# Side-chain swaps in a minibinder against a DUF1036 protein

The starting design is a 90-residue minibinder that lays two strands against its target, a bacterial DUF1036 domain-containing protein.

Target: MQLHFRNSYGPRIWVAIMYYDTGCNSYGSPWATRGWWAIDYGTSAYVLNTNNRYAYFYAEAADGAVWAGPYGPIYVPQSAFSLCENIGQTGARIVGLREVYIPSDSHTVNLVP

Starting design: QSLFERVDRAFLRNLRGKGFSLMFMPQEDESGERKPAAYVKLADDARLSPEDKARAIRFLEWLIAEFRRRDGLPESIANLEAALAAVRAQ

Predicted structure:
């Protein structure tokens, strides 16, 4: 199942995800984190191919808008990252995640106001 | 209300640098029902001050109570209880 994000909001959006990865089990959970995808208005980014119907994300826009939720939390570095156990880097921010349900072989989360 | 809206994020960040980490989200049980789940780790070389240890104990006790109230996955409750015991034993 493929997951995409589309910027239907306006200013550039940066997206980070938490996704199912059993390769991370040796670090204490089957969850990995990855960021950042920079997504300009009217464009989409392919971010994930997964066998789990549930994935999680955090997003922030250049104007300060935030898409966050109740799950995680995860640590998000300023630079690009790919981590098991959400260990993060020193000084990384802690953010809450929104859940995404992936109902079909390809799904797009449409980021709107 | 989300559990994360009630969580002290600065506290979790501080403990992460000292070898304690925690992450939680829903997971499906064997019947397909979505229930609270958690993943917690205390590193073998964790360095918790007496103050941080006391705060971690209070936080874990609160979280276990919340998971029980919300019918959280038994495996997650057991893992949280094991983490609590490990913190107490430091």
């Amino acid at each position: 199942m493929q997951l995409h994000f589309r910027n239907s909001y306006g200013p550039r959006i940066w997206v980070a995800i938490m996704y199912y990865d059993t390769g991370c089990n040796s670090y204490g959970s089957p969850w990995a984190t990855r960021g950042w995808w920079a997504i300009d208005y009217g464009t989409s980014a392919y971010v994930l191919n997964t066998n789990n119907r549930y994935a999680y994300f955090y997003a922030e826009a250049a104007d300060g808008a935030v898409w966050a939720g109740p799950y995680g939390p995860i640590y998000v570095p300023q630079s690009a990252f790919s981590l098991c156990e959400n260990i993060g880097q020193t000084g990384a921010r802690i953010v809450g995640l929104r859940e995404v349900y992936i109902p079909s072989d390809s799904h797009t989360v449409n980021l709107v106001p | 209300q989300s559990l994360f809206e009630r969580v002290d994020r600065a506290f979790l960040r501080n403990l992460r640098g000292k070898g304690f980490s925690l992450m939680f989200m829903p997971q499906e049980d064997e019947s397909g029902e979505r229930k609270p789940a958690a993943y917690v780790k205390l590193a073998d070389d964790a360095r918790l001050s007496p103050e941080d240890k006391a705060r971690a104990i209070r936080f874990l006790e609160w979280l276990i109570a919340e998971f029980r109230r919300r019918d959280g996955l038994p495996e997650s409750i057991a893992n949280l209880e094991a983490a609590l015991a490990a913190v107490r034993a430091q």

Every complex here is a computed model, and every outcome is predicted rather than measured.

On the binder's first strand, M23 and M25 rest against target M18 and W31, while F24 and P26 make backbone hydrogen bonds to target G72 and Y56, respectively. On the second, Y39 covers target S29, P30 and W31, and R34 and K41 form salt bridges with target E99 and E85. The binder's opening loop and first helix touch target P70, P73 and Y75.

## Trial 1

What does R34A do on the second strand?

Result: Computed binding goes down sharply. Arginine lies against target Y54, hydrogen-bonds to Y56 and pairs with E99. Alanine lacks the reach and charge, which probably explains why the variant finds no reliable placement.

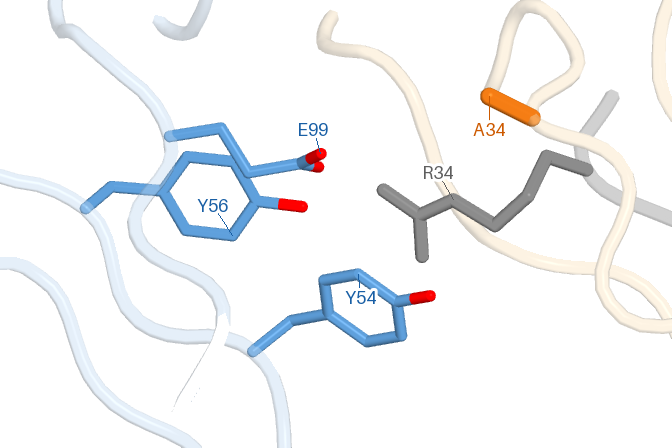
R34A overlaid on the earlier pose near target Y54, Y56 and E99, with the old side chain gray, the new orange and target residues blue. Each close-up shows one of several predicted models, with close polar atoms joined by dashes; the text goes by what most predictions agree on, which may be fewer bonds.

## Trial 2

How does F24M fare on the first strand?

Result: Predicted binding is improved, and this variant becomes the running best. Both residues bond backbone to backbone with target G72. Binder E5 gains contact with target P70 while binder F4 leaves target P73, but neither shift clearly explains the gain.

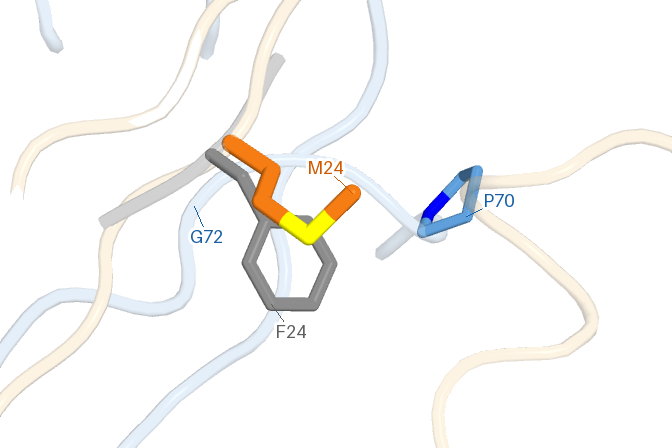
F24M beside target P70 and G72.

## Trial 3

What follows from S21F+M24Q+M25P+Y39F, spanning both strands?

Result: The calculation strongly disfavors the set, and no dependable pose emerges. Proline may be responsible, since it disrupts strands and replaces a methionine nestled against target M18, W31 and Y56, but no swap is isolated.

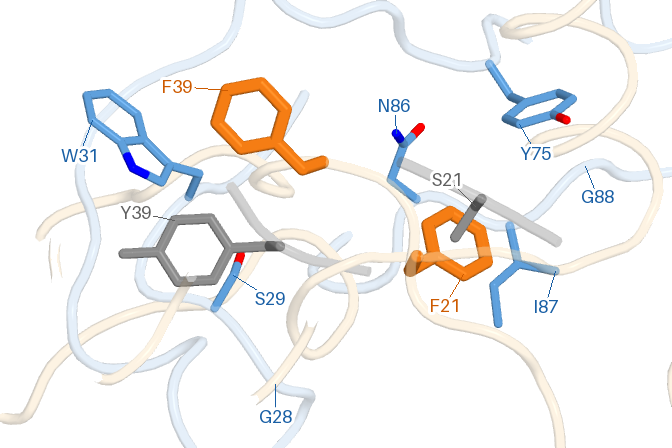
Y39F and S21F overlaid on the earlier pose, near target S29, W31, Y75 and N86.

## Trial 4

Does F4L, in the opening loop, matter?

Result: Predicted binding is essentially unchanged, so F4 stays. Phenylalanine touches target P70 and Y71, whereas leucine touches P73, apparently trading one nonpolar contact for a comparable one.

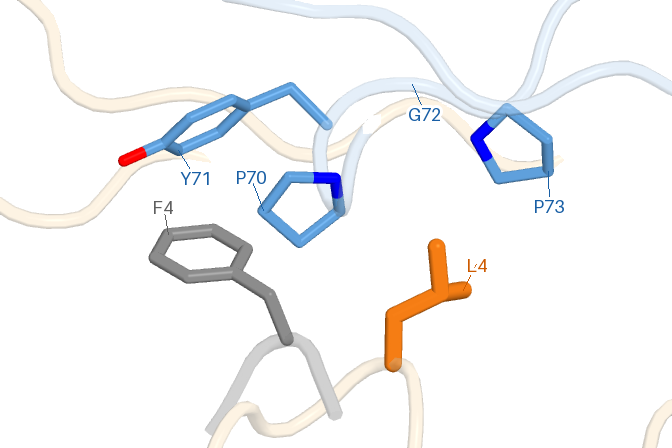
F4L near target P70, Y71 and P73, with the old binder overlaid on the new pose.

## Trial 5

What about the neighboring swap, E5A?

Result: Computed binding holds about level, and E5 is retained. Alanine gives up the contact with target P70, and the salt bridge from binder K41 to target E85 disappears. Binder Q27 settles against target W31, possibly compensating.

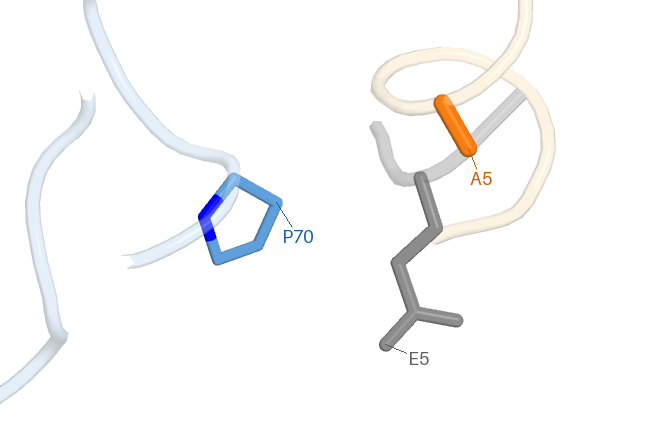
E5A beside target P70.

## Trial 6

How does R16K, in the first helix, affect the design?

Result: It is predicted to strengthen binding and joins the running best. Arginine leans on target Y75, whereas lysine meets I94. The charge is the same, so the slimmer side chain may simply fit better. The gain comes despite binder R34 losing its hydrogen bond to target Y56.

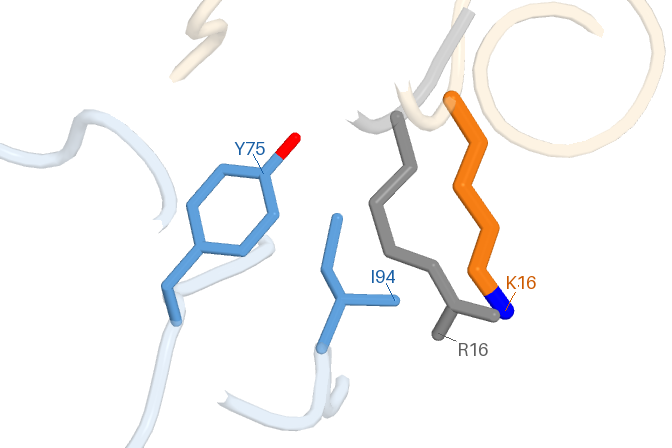
R16K with target Y75 and I94.

## Trial 7

What happens with R13E+P26H+Q27E+E30D?

Result: Predicted binding is reduced. E13 reaches from the first helix to target I94, and H26 adds hydrogen bonds to target Y56 and E99. E27 keeps glutamine's bond to target W31, while loop position 30 still makes no lasting contact. However, binder L12 loses target I94, and binder S21 and L22 lose target N86. Those losses or the added negative charge may outweigh the gains.

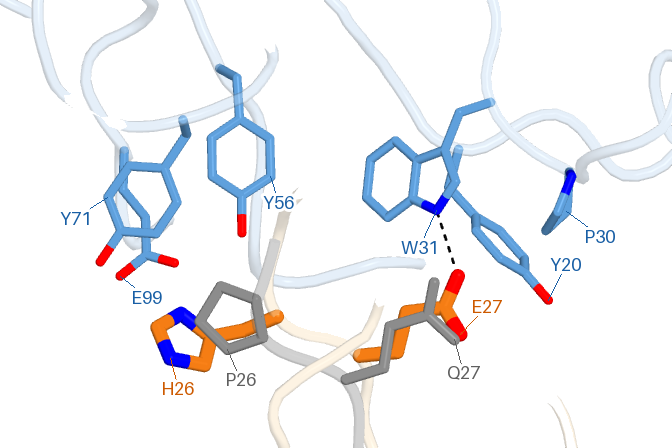
P26H and Q27E among target W31, Y56, Y71 and E99.

## Trial 8

How do the strands respond to M23F+M25Y+Q27Y+Y39L?

Result: Computed binding drops steeply, and the binder sits differently. F23 and Y25 touch target P30 and W31 but lack the methionines' contacts with M18, Y56 and N86. Binder Y27 moves to target Y20, N51 and N52, and binder L39 toward target N25 and G28. The rigid rings may not fit where flexible methionines do, though any of the swaps could contribute.

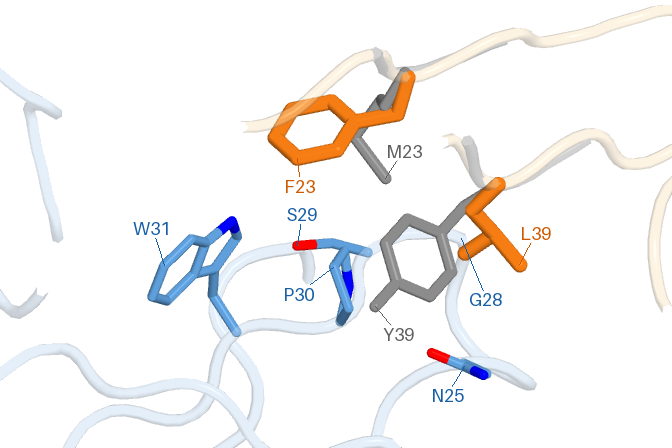
M23F and Y39L near target N25, G28, P30 and W31, with the old binder overlaid on the new pose.

## Trial 9

What is the effect of L22Q on the first strand?

Result: It is predicted to weaken binding greatly, leaving no trustworthy pose. Leucine rests on target P73 while its backbone bonds to N86. A polar amide is probably a poor partner for the nonpolar proline ring.

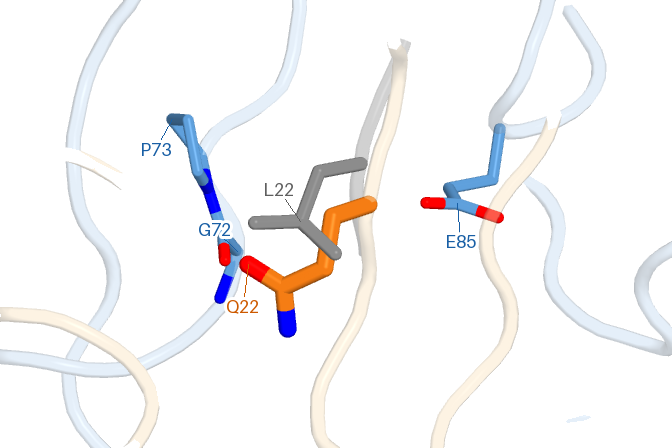
L22Q near target G72, P73 and E85.

## Trial 10

Farther along that strand, what does Q27A do?

Result: Predicted binding is greatly reduced. Glutamine hydrogen-bonds to target W31, whereas alanine makes no lasting contact, and binder E5 also leaves target P70. The missing hydrogen bond is a likely cause.

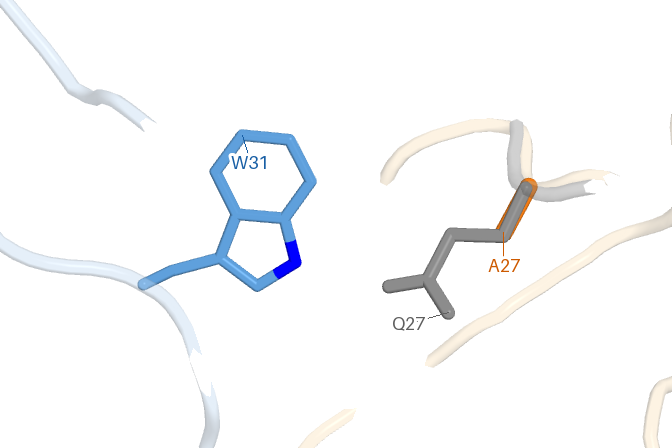
Q27A beside target W31.

## Trial 11

How does Q27D compare with the running best?

Result: It is heavily disfavored by the calculation. Aspartate, one carbon shorter than glutamine, only grazes target W31, suggesting that polarity without reach is insufficient. Binder E5 again loses target P70, although binder R34 regains its bond to target Y56.

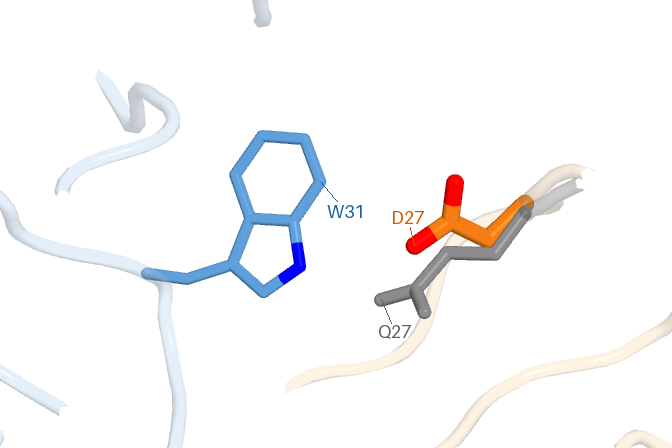
Q27D beside target W31.

## Trial 12

What comes of M25W, midway along the first strand?

Result: Computed binding falls sharply, and the model cannot place the binder with confidence. Methionine fits among target M18, W31 and Y56, a space probably too tight for tryptophan's double ring.

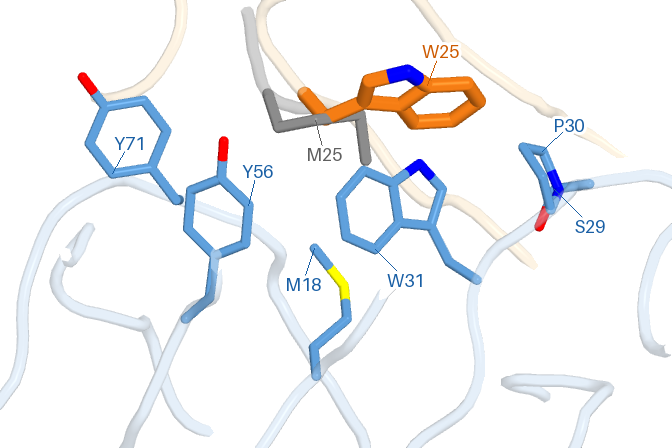
M25W among target M18, W31, Y56 and Y71.

## Trial 13

How does the design take L22Y?

Result: Predicted binding is much reduced. Tyrosine preserves leucine's contact with target P73 and backbone bond to N86, but binder M23 loses target M18 and binder L12 loses target I94. The larger ring may displace its neighbors.

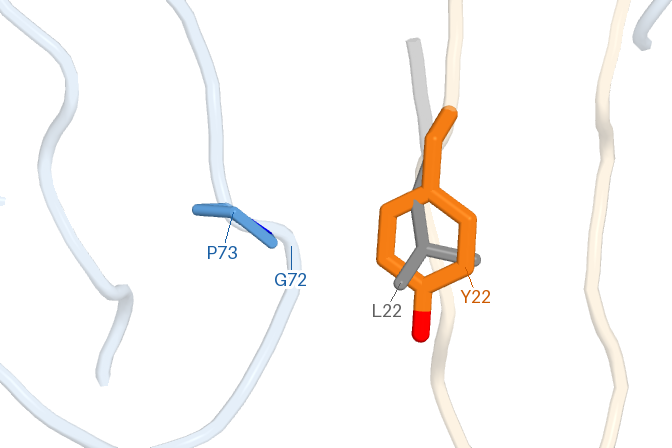
L22Y beside target G72 and P73.

## Trial 14

What does Y39F do alone?

Result: Computed binding goes down. Phenylalanine covers target S29, P30 and W31 just as tyrosine does. The hydroxyl therefore seems useful, though the contacts do not show why.

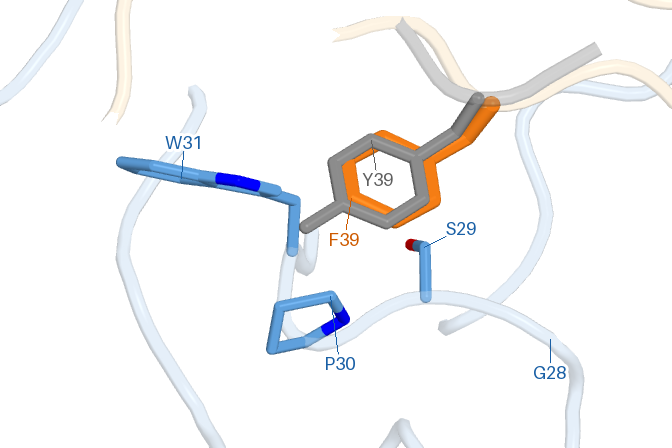
Y39F with target G28, S29, P30 and W31.

## Trial 15

Where does F4N+M23L+R34P+K41E lead?

Result: The set is predicted to weaken binding severely, with no settled pose. It removes the positive partners of target E99 and E85, puts proline in the second strand, and alters side chains that touch target P70, Y71, M18 and W31. The loss of R34 is suspect given trial 1, but the effects cannot be separated.

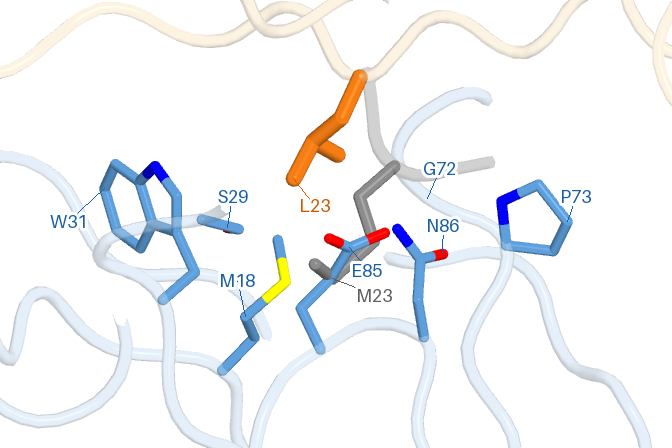
M23L near target M18, W31 and N86.

## Trial 16

What happens with R13E+L22I+P26H+L73P?

Result: Computed binding goes up, and all four swaps enter the running best. H26 keeps proline's contact with target Y71 and adds a backbone hydrogen bond to Y56 and a side-chain one to E99. E13 gains target I94, I22 only brushes target G72 and P73, and binder loop position 73 stays off the interface. Binder K16 also gains target I74 and Y75, while binder F4, L12 and S21 each lose a contact.

R13E and P26H also appear in the disfavored set of trial 7, so the accompanying swaps matter and none earns sole credit.

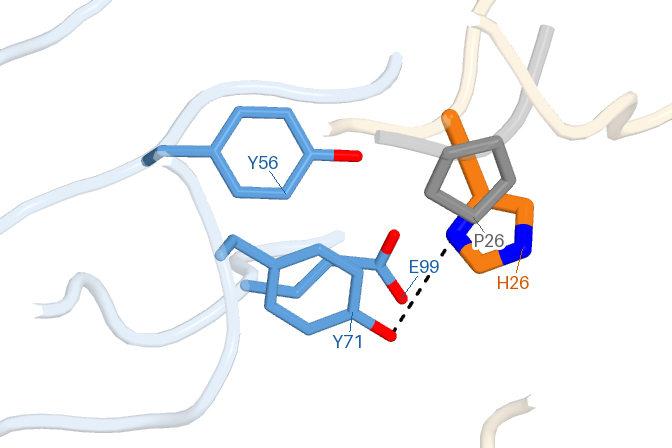
P26H with target Y56, Y71 and E99.

## The resulting design

The overall best carries R13E+R16K+L22I+F24M+P26H+L73P, and its predicted binding is greatly improved over the start.

Final design: QSLFERVDRAFLENLKGKGFSIMMMHQEDESGERKPAAYVKLADDARLSPEDKARAIRFLEWLIAEFRRRDGPPESIANLEAALAAVRAQ

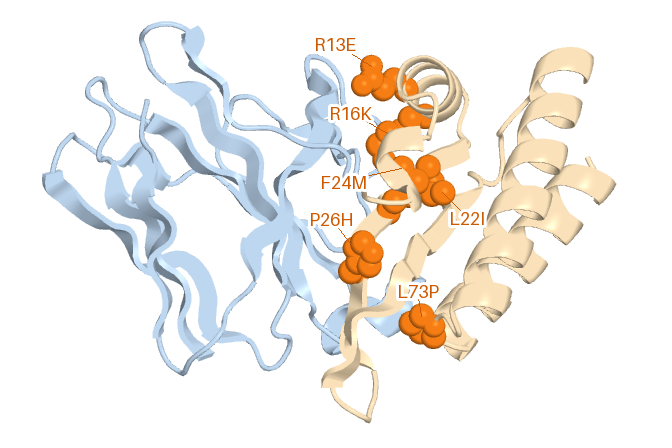
The final complex, with the target pale blue, the binder pale orange and side chains that differ from the start as orange spheres.

## What this target wants

The predictions favor a strand bonded through its backbone to target G72, presenting flexible, nonpolar M23 and M25 to the patch around target M18. Binder position 24 does better with methionine than phenylalanine, and position 22 appears to suit leucine or isoleucine.

Around this core, they favor binder Q27 reaching target W31, binder R34 pairing with target E99, binder Y39 with its hydroxyl, and binder K16 near target I94. Binder E13, I22, H26 and P73 are supported only as a group, while positions 4 and 5 tolerate the single swaps tried.

The calculations argue against shortening binder residues 27 or 34, placing a polar or aromatic side chain at 22, or putting a bulky ring at 25. Combinations that introduce proline at strand positions 25 or 34 are also strongly disfavored.